The target is 2,4-dihydroxyhept-2-ene-1,7-dioic acid aldolase from Pseudomonadota.

Target sequence, possibly a single domain: MPASRAVVPTAHASRYLQQLCKHWGHKFEVSFDPAQGRVKLPFGPVDLLADDVALTVTCTIEGDGDLARMQQVVADHLNRFAHREGELAFAWQPLA

Starting nanobody, numbered sequentially along the chain: QVQLQESGGGLVQTGGSLRLSCKASGRTENTLMYAWSRQAPGKQREFVASILVASDNTYYSGSVKGRFTVSRDNAKETVYLQMNDLKPEDSAVYYCAALVRYLEGGRERVRTYWGRGTQVTVSS

Here is the predicted structure of the unmutated complex.
Amino acid sequence: MPASRAVVPTAHASRYLQQLCKHWGHKFEVSFDPAQGRVKLPFGPVDLLADDVALTVTCTIEGDGDLARMQQVVADHLNRFAHREGELAFAWQPLA
Amino acid sequence: QVQLQESGGGLVQTGGSLRLSCKASGRTENTLMYAWSRQAPGKQREFVASILVASDNTYYSGSVKGRFTVSRDNAKETVYLQMNDLKPEDSAVYYCAALVRYLEGGRERVRTYWGRGTQVTVSS
């Protein structure tokens, strides 16, 4: 299954993780706590890990979805929460 | 278990330069990112710069972009922060951090390790 990871530098990783998971919990199956989260999007799962210096985001395609589109949807939503610190840097690295 | 030791701090005049070093030791093979943060008296710790291990991509806060450069020497397991055109508002304790991936019960987790910091003082 196609997958990618971005290690996103931020001091506010847990806040963004929780905001995203709460936002999408109205539409999708979501489980989360302040340190980790999973959202089941139509594309496939998004996994989130929060720590002091980064939000680590992993996108996995299930089926025939478009990984680049999934990446853009996730990044755009997270950037809505990050307006005070400026645009978050997503450097997506493919996973085997 | 990663240990980080910063060095290179000191007193410098406005407009001057310093180069900070951070030596990483221990189990460093699963490190995803190194970062520099700083904390001035009475202020919260703030992000300064980071470098991704897999790609060497670098990121900077707006306040230091164009003046500071983060880099790595893999052979020495050392991360550097070159600080140019220093200003009094750059005065702070500078901390090195490592974001390390590990497995717990078969699940991927991350943890940040911090150094003890090195003082940088920029005088008028």

All structures here, and all verdicts on whether binding grows, fades or holds, are computed rather than measured.

What does Glu108Tyr, in the binder's CDR3 loop, do in the first round?

Result: It is predicted to weaken binding greatly. Glu108 forms a salt bridge with the target's Arg5, which neutral tyrosine cannot reproduce. The variant has no reliable bound structure, so blaming the lost charge pair is an inference.

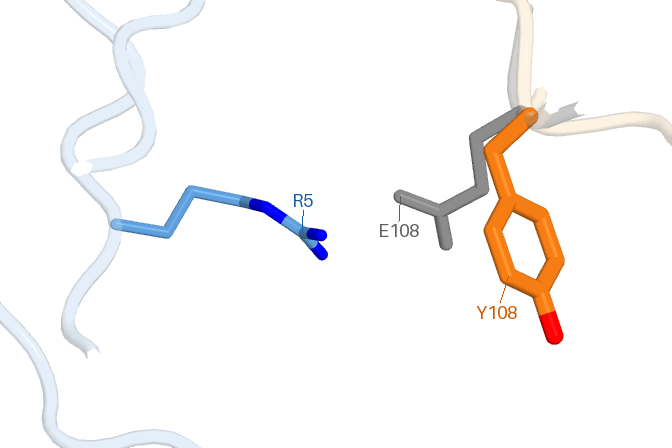
Glu108Tyr beside target Arg5, with the old side chain in gray, the new one in orange and the target in blue. Only one of the repeated predictions is pictured each time, with dashes for its possible hydrogen bonds; the discussion ignores those that don't recur across predictions.

How does Met33Glu fare in CDR1?

Result: A large predicted loss. Met33 rests against the target's Val7, Pro9 and Val53, while the glutamate variant cannot be placed with confidence. Burying a charge among these nonpolar side chains is probably costly.

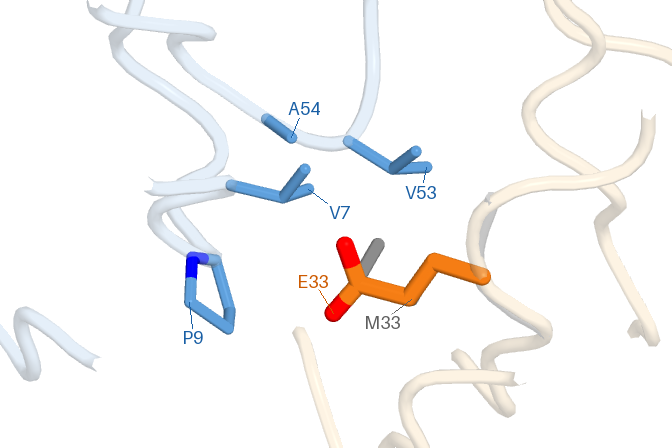
Met33Glu, overlaid on the earlier design's pose, with target Val7, Pro9, Val53 and Ala54.

What about Ser55Tyr in CDR2 together with Thr112Glu in CDR3?

Result: Predicted binding falls sharply, and no dependable pose emerges. Ser55 only grazes the target's Gln93, whereas Thr112 hydrogen-bonds to target Asp51 and lies against Asp52 and Val53. Those aspartates may repel a glutamate, though either replacement could be responsible.

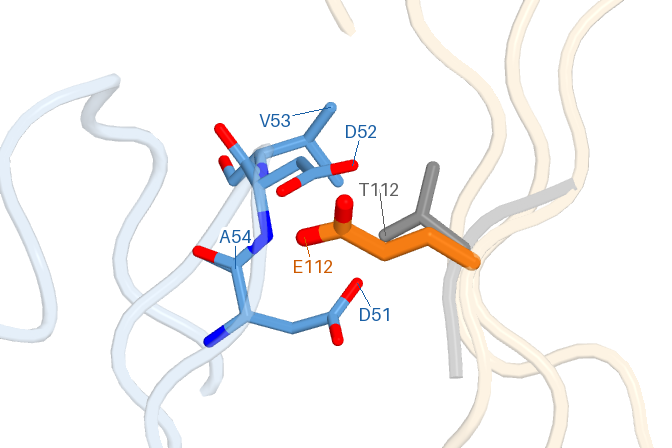
Thr112Glu, overlaid on the earlier design's pose, with target Asp51, Asp52, Val53 and Ala54.

What happens when Met33Leu is paired with Arg107Ser in CDR3?

Result: The pair is predicted to weaken binding substantially. Leu33 keeps the target's Val7 but loses Pro9 and Val53. The binder's Leu52 also leaves Val7, and its Trp114 loses a hydrogen bond to target Asp52. Position 107 has no consistent contact either way, which points toward position 33 without proving it.

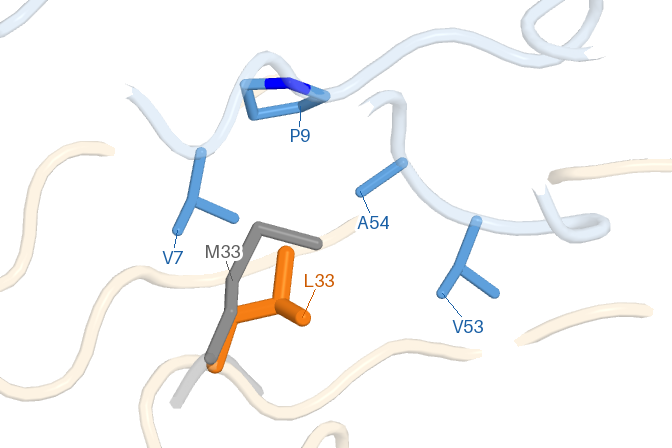
Met33Leu with target Val7, Pro9, Val53 and Ala54.

How does the binder respond to Glu108Asp?

Result: The predicted loss is large. The salt bridge to target Arg5 survives, but binder Leu99 loses target Val53, and target Asp52 trades its hydrogen bond with binder Trp114 for a salt bridge with binder Arg45. The shorter acid may shift the whole binder, suggesting that reach matters alongside charge.

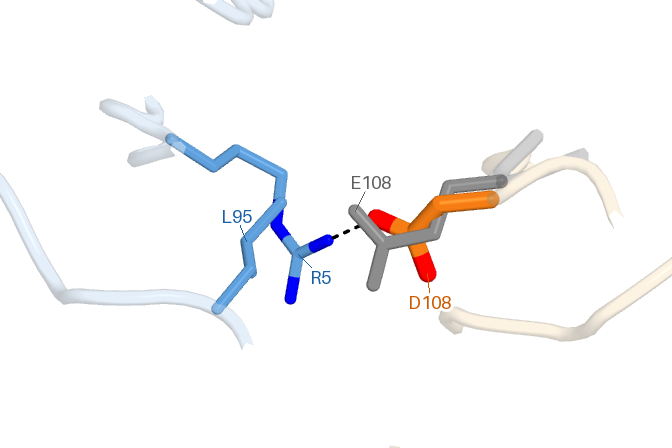
Glu108Asp with target Arg5 and Leu95, the old binder overlaid on the new pose.

Does Ser50Tyr in CDR2 alter binding?

Result: Predicted binding is about level, and the starting design remains the running best. Tyrosine settles against the target's Pro9, which serine only brushes, but the binder's framework Phe47 loses that same proline. One contact seems to substitute for another.

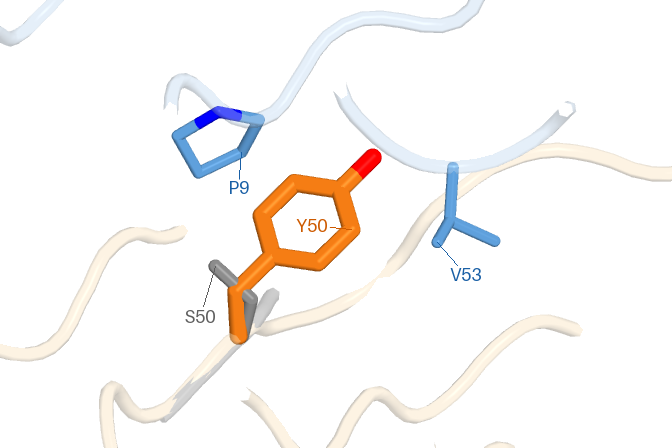
Ser50Tyr with target Pro9 and Val53.

What comes of combining Asp56Gly in CDR2 with Thr112Ser?

Result: A predicted gain, and both replacements enter the running best. Ser112 keeps both hydrogen bonds to target Asp51, one involving backbone, while giving up threonine's packing against Asp52 and Val53. Binder Trp114 loses its hydrogen bond to Asp52, and position 56 has no lasting contact before or after. These contacts do not explain the gain, and neither replacement can be credited alone.

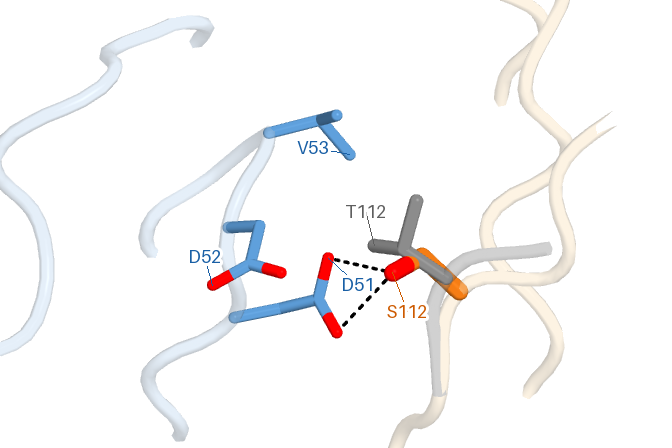
Thr112Ser with target Asp51, Asp52 and Val53.

Where does Met33Ile, along with the reversion Gly56Asp, take the design?

Result: Binding is predicted to weaken greatly. Met33 now spans the target's Val7, Val53 and Ala54, while isoleucine reaches only Val7. Binder Leu52 loses Val7, although binder Ser112 picks up Val53. Position 56 still has no stable target contact, but its share of the loss cannot be separated out.

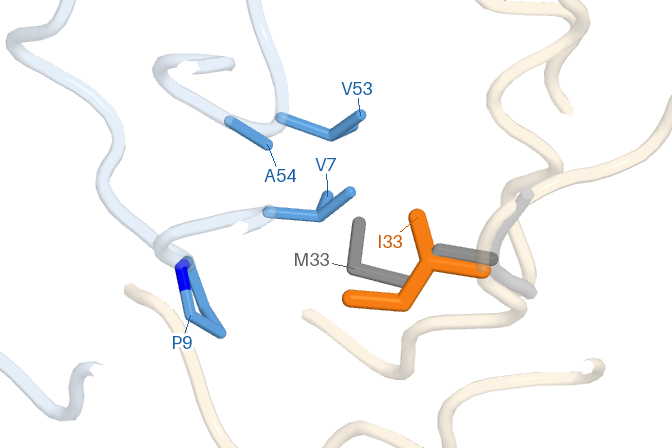
Met33Ile with target Val7, Pro9, Val53 and Ala54.

What is the effect of Arg101Leu in CDR3?

Result: It is predicted to strengthen binding and joins the running best. Arg101 holds a positive charge close to the target's Arg5, whereas leucine lightly touches Arg5 and Leu49. With so little new packing, the likely benefit is removing repulsion with a residue that still suits the loop.

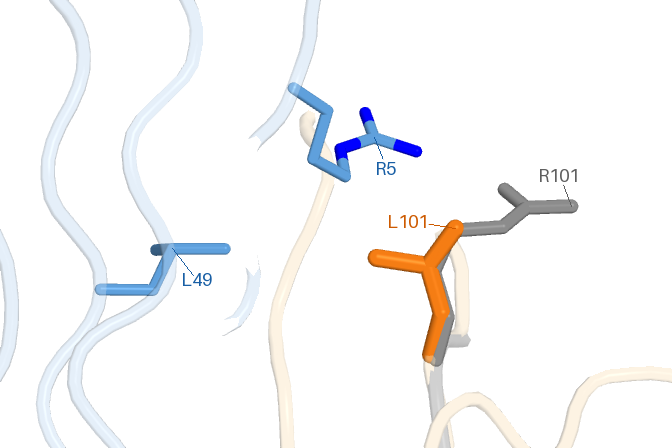
Arg101Leu with target Arg5 and Leu49.

How does Met33Ile do when its partner is Asn57Ser in CDR2?

Result: There is little predicted change, and the pair is not kept. Isoleucine retains only Val7 from methionine's target partners Val7, Pro9, Val53 and Ala54, while binder Ser112 gains Val53. Position 57 skims target Ala91 either way. Reduced packing at 33 is therefore not always costly, and the earlier losses may also depend on the accompanying replacements or the background.

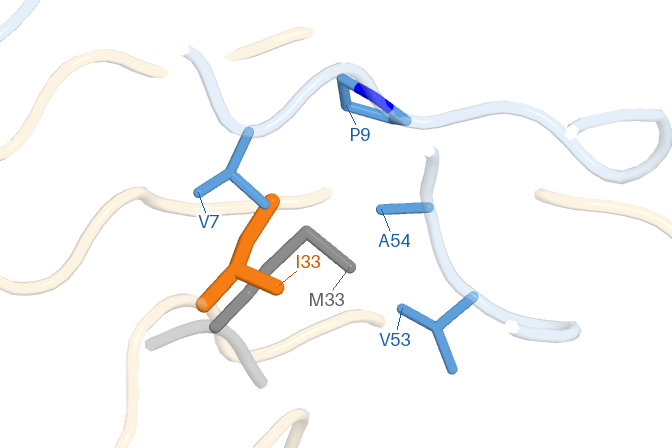
Met33Ile beside target Val7, Pro9, Val53 and Ala54.

What do Tyr59Trp in CDR2 and Arg111Phe in CDR3 bring?

Result: Together they give a predicted loss. Tryptophan keeps tyrosine's contacts with target Pro9 and Ala89 and adds Ala91, while position 111 stays at the fringe of target Asp51. The contacts offer no clear explanation, though removing a positive charge near that aspartate could contribute.

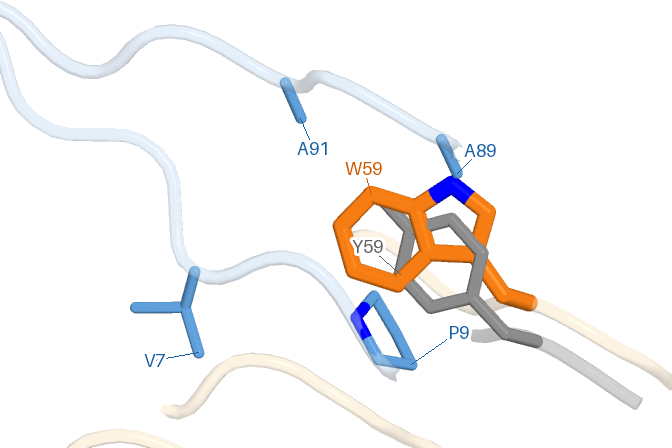
Tyr59Trp with target Val7, Pro9, Ala89 and Ala91.

What does Leu101Pro do to the running best?

Result: Predicted binding drops steeply. Proline gives up leucine's light touch on target Arg5 and Leu49. Elsewhere, binder Leu32 meets Arg5 and binder Arg107 forms a salt bridge with target Asp47. Proline's constrained backbone may reshape CDR3, so being uncharged seems insufficient here.

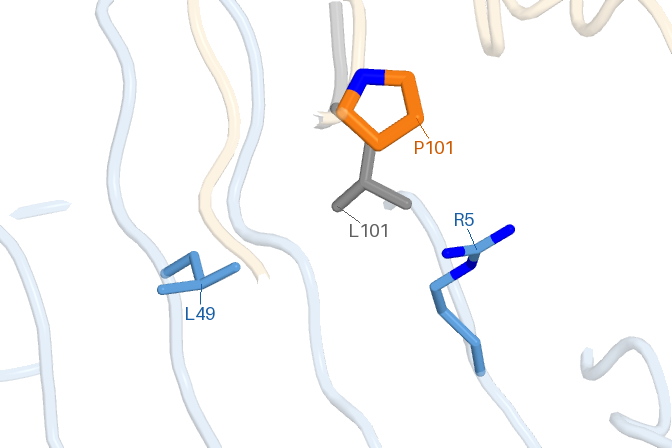
Leu101Pro with target Arg5 and Leu49.

How does Glu108Tyr behave in the current background?

Result: The replacement is predicted to weaken binding. This time a pose is available, with tyrosine just brushing the target's Gln36 and Leu49. Those faint contacts apparently cannot repay the lost salt bridge to target Arg5.

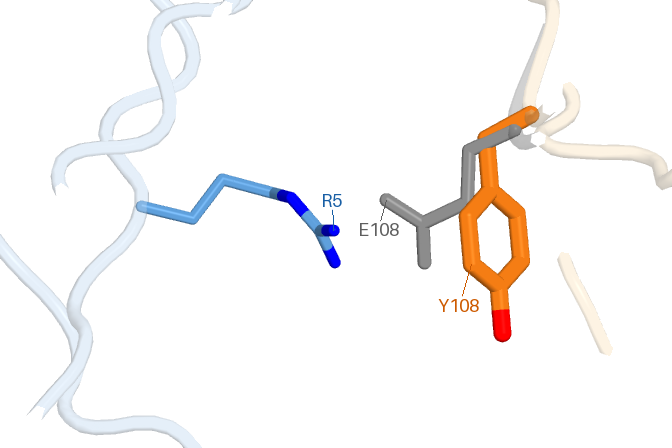
Glu108Tyr with target Arg5.

What follows from Leu99Gln in CDR3?

Result: A large predicted loss. Glutamine preserves leucine's packing against target Asp51 and Val53 and adds hydrogen bonds to Asp51 and Thr56. However, binder Ser112 loses both its hydrogen bonds to Asp51, even as it and binder Val110 gain packing there. The new bonds may displace more valuable ones.

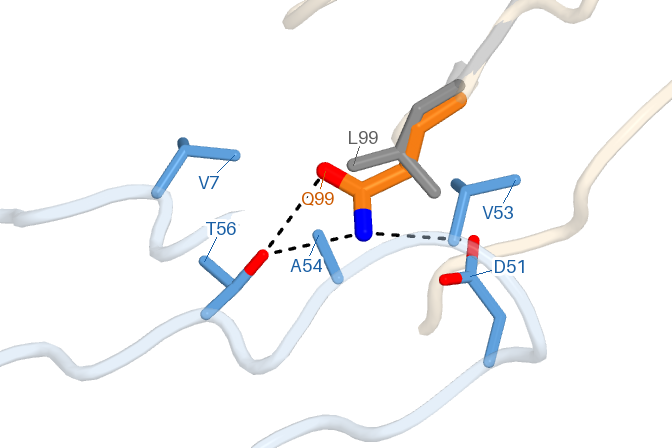
Leu99Gln with target Val7, Asp51, Val53, Ala54 and Thr56.

How does a round with Leu32Lys in CDR1 and Arg109Phe in CDR3 turn out?

Result: Binding is predicted to weaken. Lysine scarcely reaches target Val7, where leucine sits snugly, and phenylalanine exchanges arginine's hydrogen bond to target Gln36 for a glancing contact with Leu49. Either could matter, and new packing by binder Ala35 on target Val53 and binder Leu101 on target Arg5 seems not to compensate.

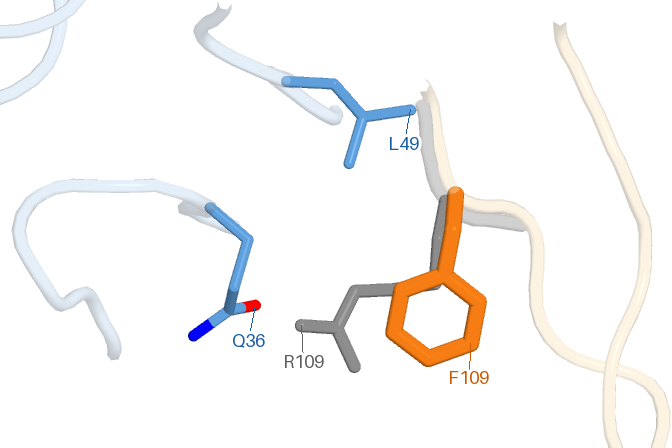
Arg109Phe with target Gln36 and Leu49.

What happens with Ala54Tyr in the binder's CDR2?

Result: A predicted gain makes this the running best. Alanine hardly reaches the target's Gln93, while tyrosine lies against both Gln93 and Pro94. Aromatic rings often pair well with proline, and the added contact probably extends the interface.

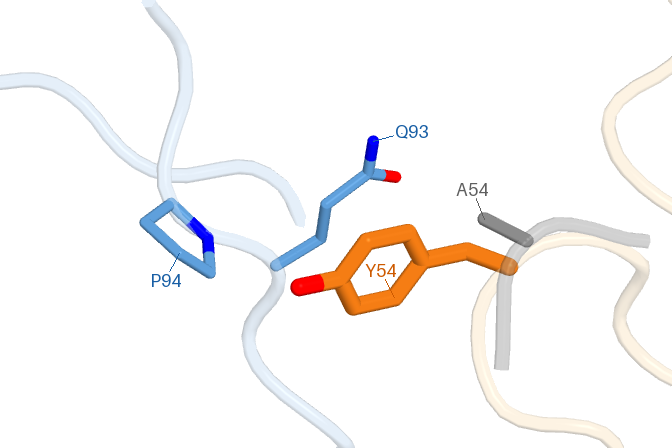
Binder Ala54Tyr with target Gln93 and Pro94.

How does Val110Lys fare in CDR3?

Result: It is predicted to weaken binding severely. Val110 makes a hydrophobic contact with target Leu49, and the lysine variant has no trustworthy pose. A long, charged side chain is presumably a poor match for that spot.

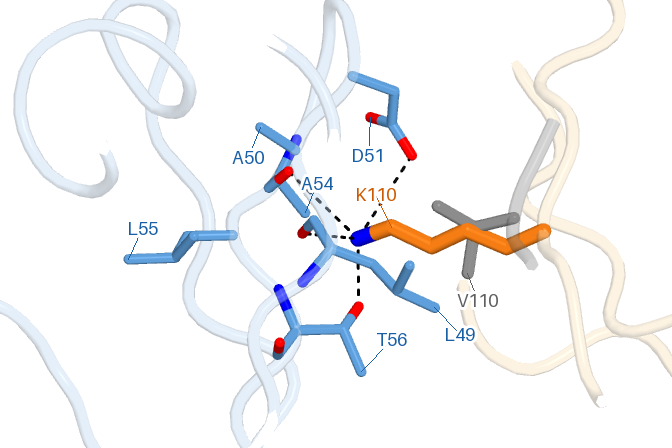
Val110Lys with target Leu49, Ala50, Asp51 and nearby residues.

And Val110Gly combined with Arg111Trp?

Result: The predicted loss is again large, with the bound arrangement uncertain. Glycine has no side chain to lay against target Leu49 and may loosen the loop. Tryptophan adds bulk where arginine only skirts target Asp51, so it may share the blame.

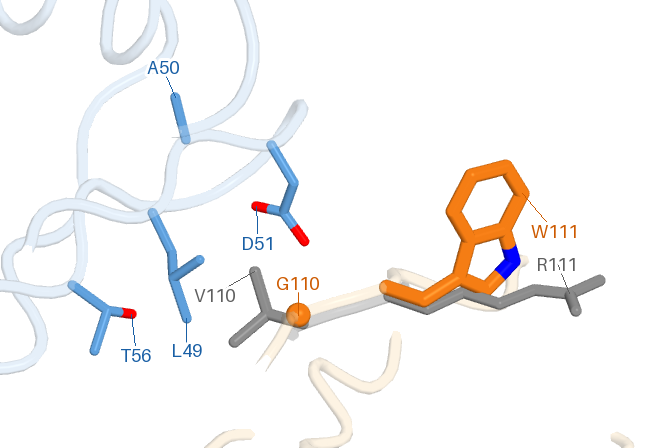
Val110Gly and Arg111Trp with target Leu49, Ala50, Asp51 and Thr56.

What does Tyr59Phe do in CDR2?

Result: Predicted binding is essentially unchanged, and Tyr59 stays. Both rings rest on target Pro9 and Ala89, although binder Met33 loses target Ala54 in the variant. The hydroxyl appears dispensable.

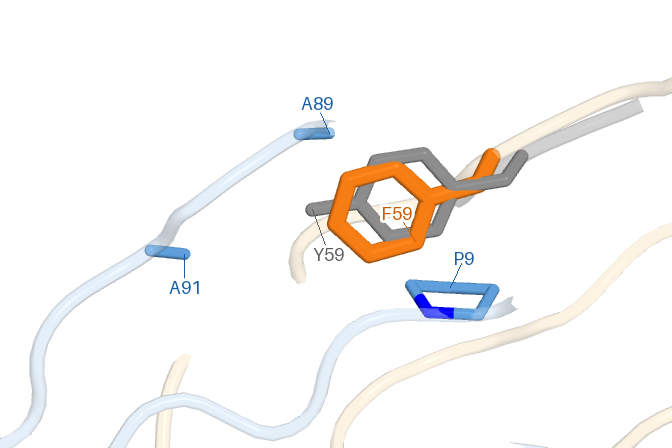
Tyr59Phe with target Pro9, Ala89 and Ala91.

The best design overall carries Ala54Tyr, Asp56Gly, Arg101Leu and Thr112Ser. Its interface is modelled with confidence, and it shows a large predicted gain over the start.

Final sequence: QVQLQESGGGLVQTGGSLRLSCKASGRTENTLMYAWSRQAPGKQREFVASILVYSGNTYYSGSVKGRFTVSRDNAKETVYLQMNDLKPEDSAVYYCAALVLYLEGGRERVRSYWGRGTQVTVSS

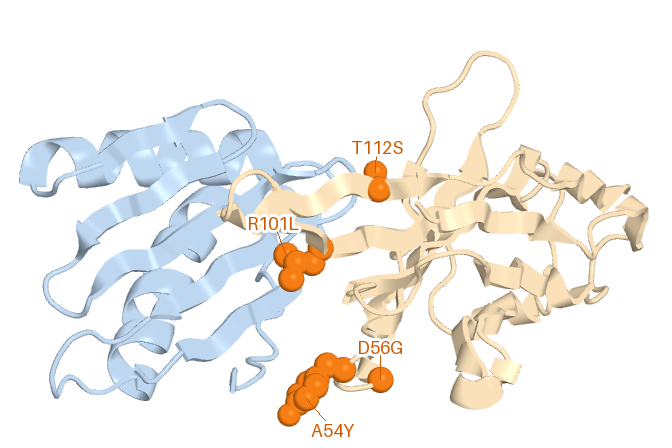
The final complex, with the target in pale blue, the binder in pale orange and side chains that differ from the start as orange spheres.

Against this target, the predictions favor hydrophobic cover for its Val7, Pro9 and Val53, supplied by the binder's Leu32, Met33, Leu52, Leu99 and Trp114, plus a tyrosine or phenylalanine at 59. Binder Val110 against target Leu49 and binder Tyr54 against target Gln93 and Pro94 extend that packing.

The favored polar contacts run from binder Glu108 to target Arg5, from binder Ser112 to target Asp51 and, less certainly, from binder Arg109 to target Gln36. Position 108 seems to need glutamate's length as well as its charge, and leucine is preferred at 101. Ser112 and Gly56 are supported as a pair.

On the binder, the predictions argue against glutamate at 33, lysine at 110, arginine or proline at 101, and glutamine at 99. They favor keeping charge off the target's nonpolar patches and adding contacts where the existing ones can stay in place.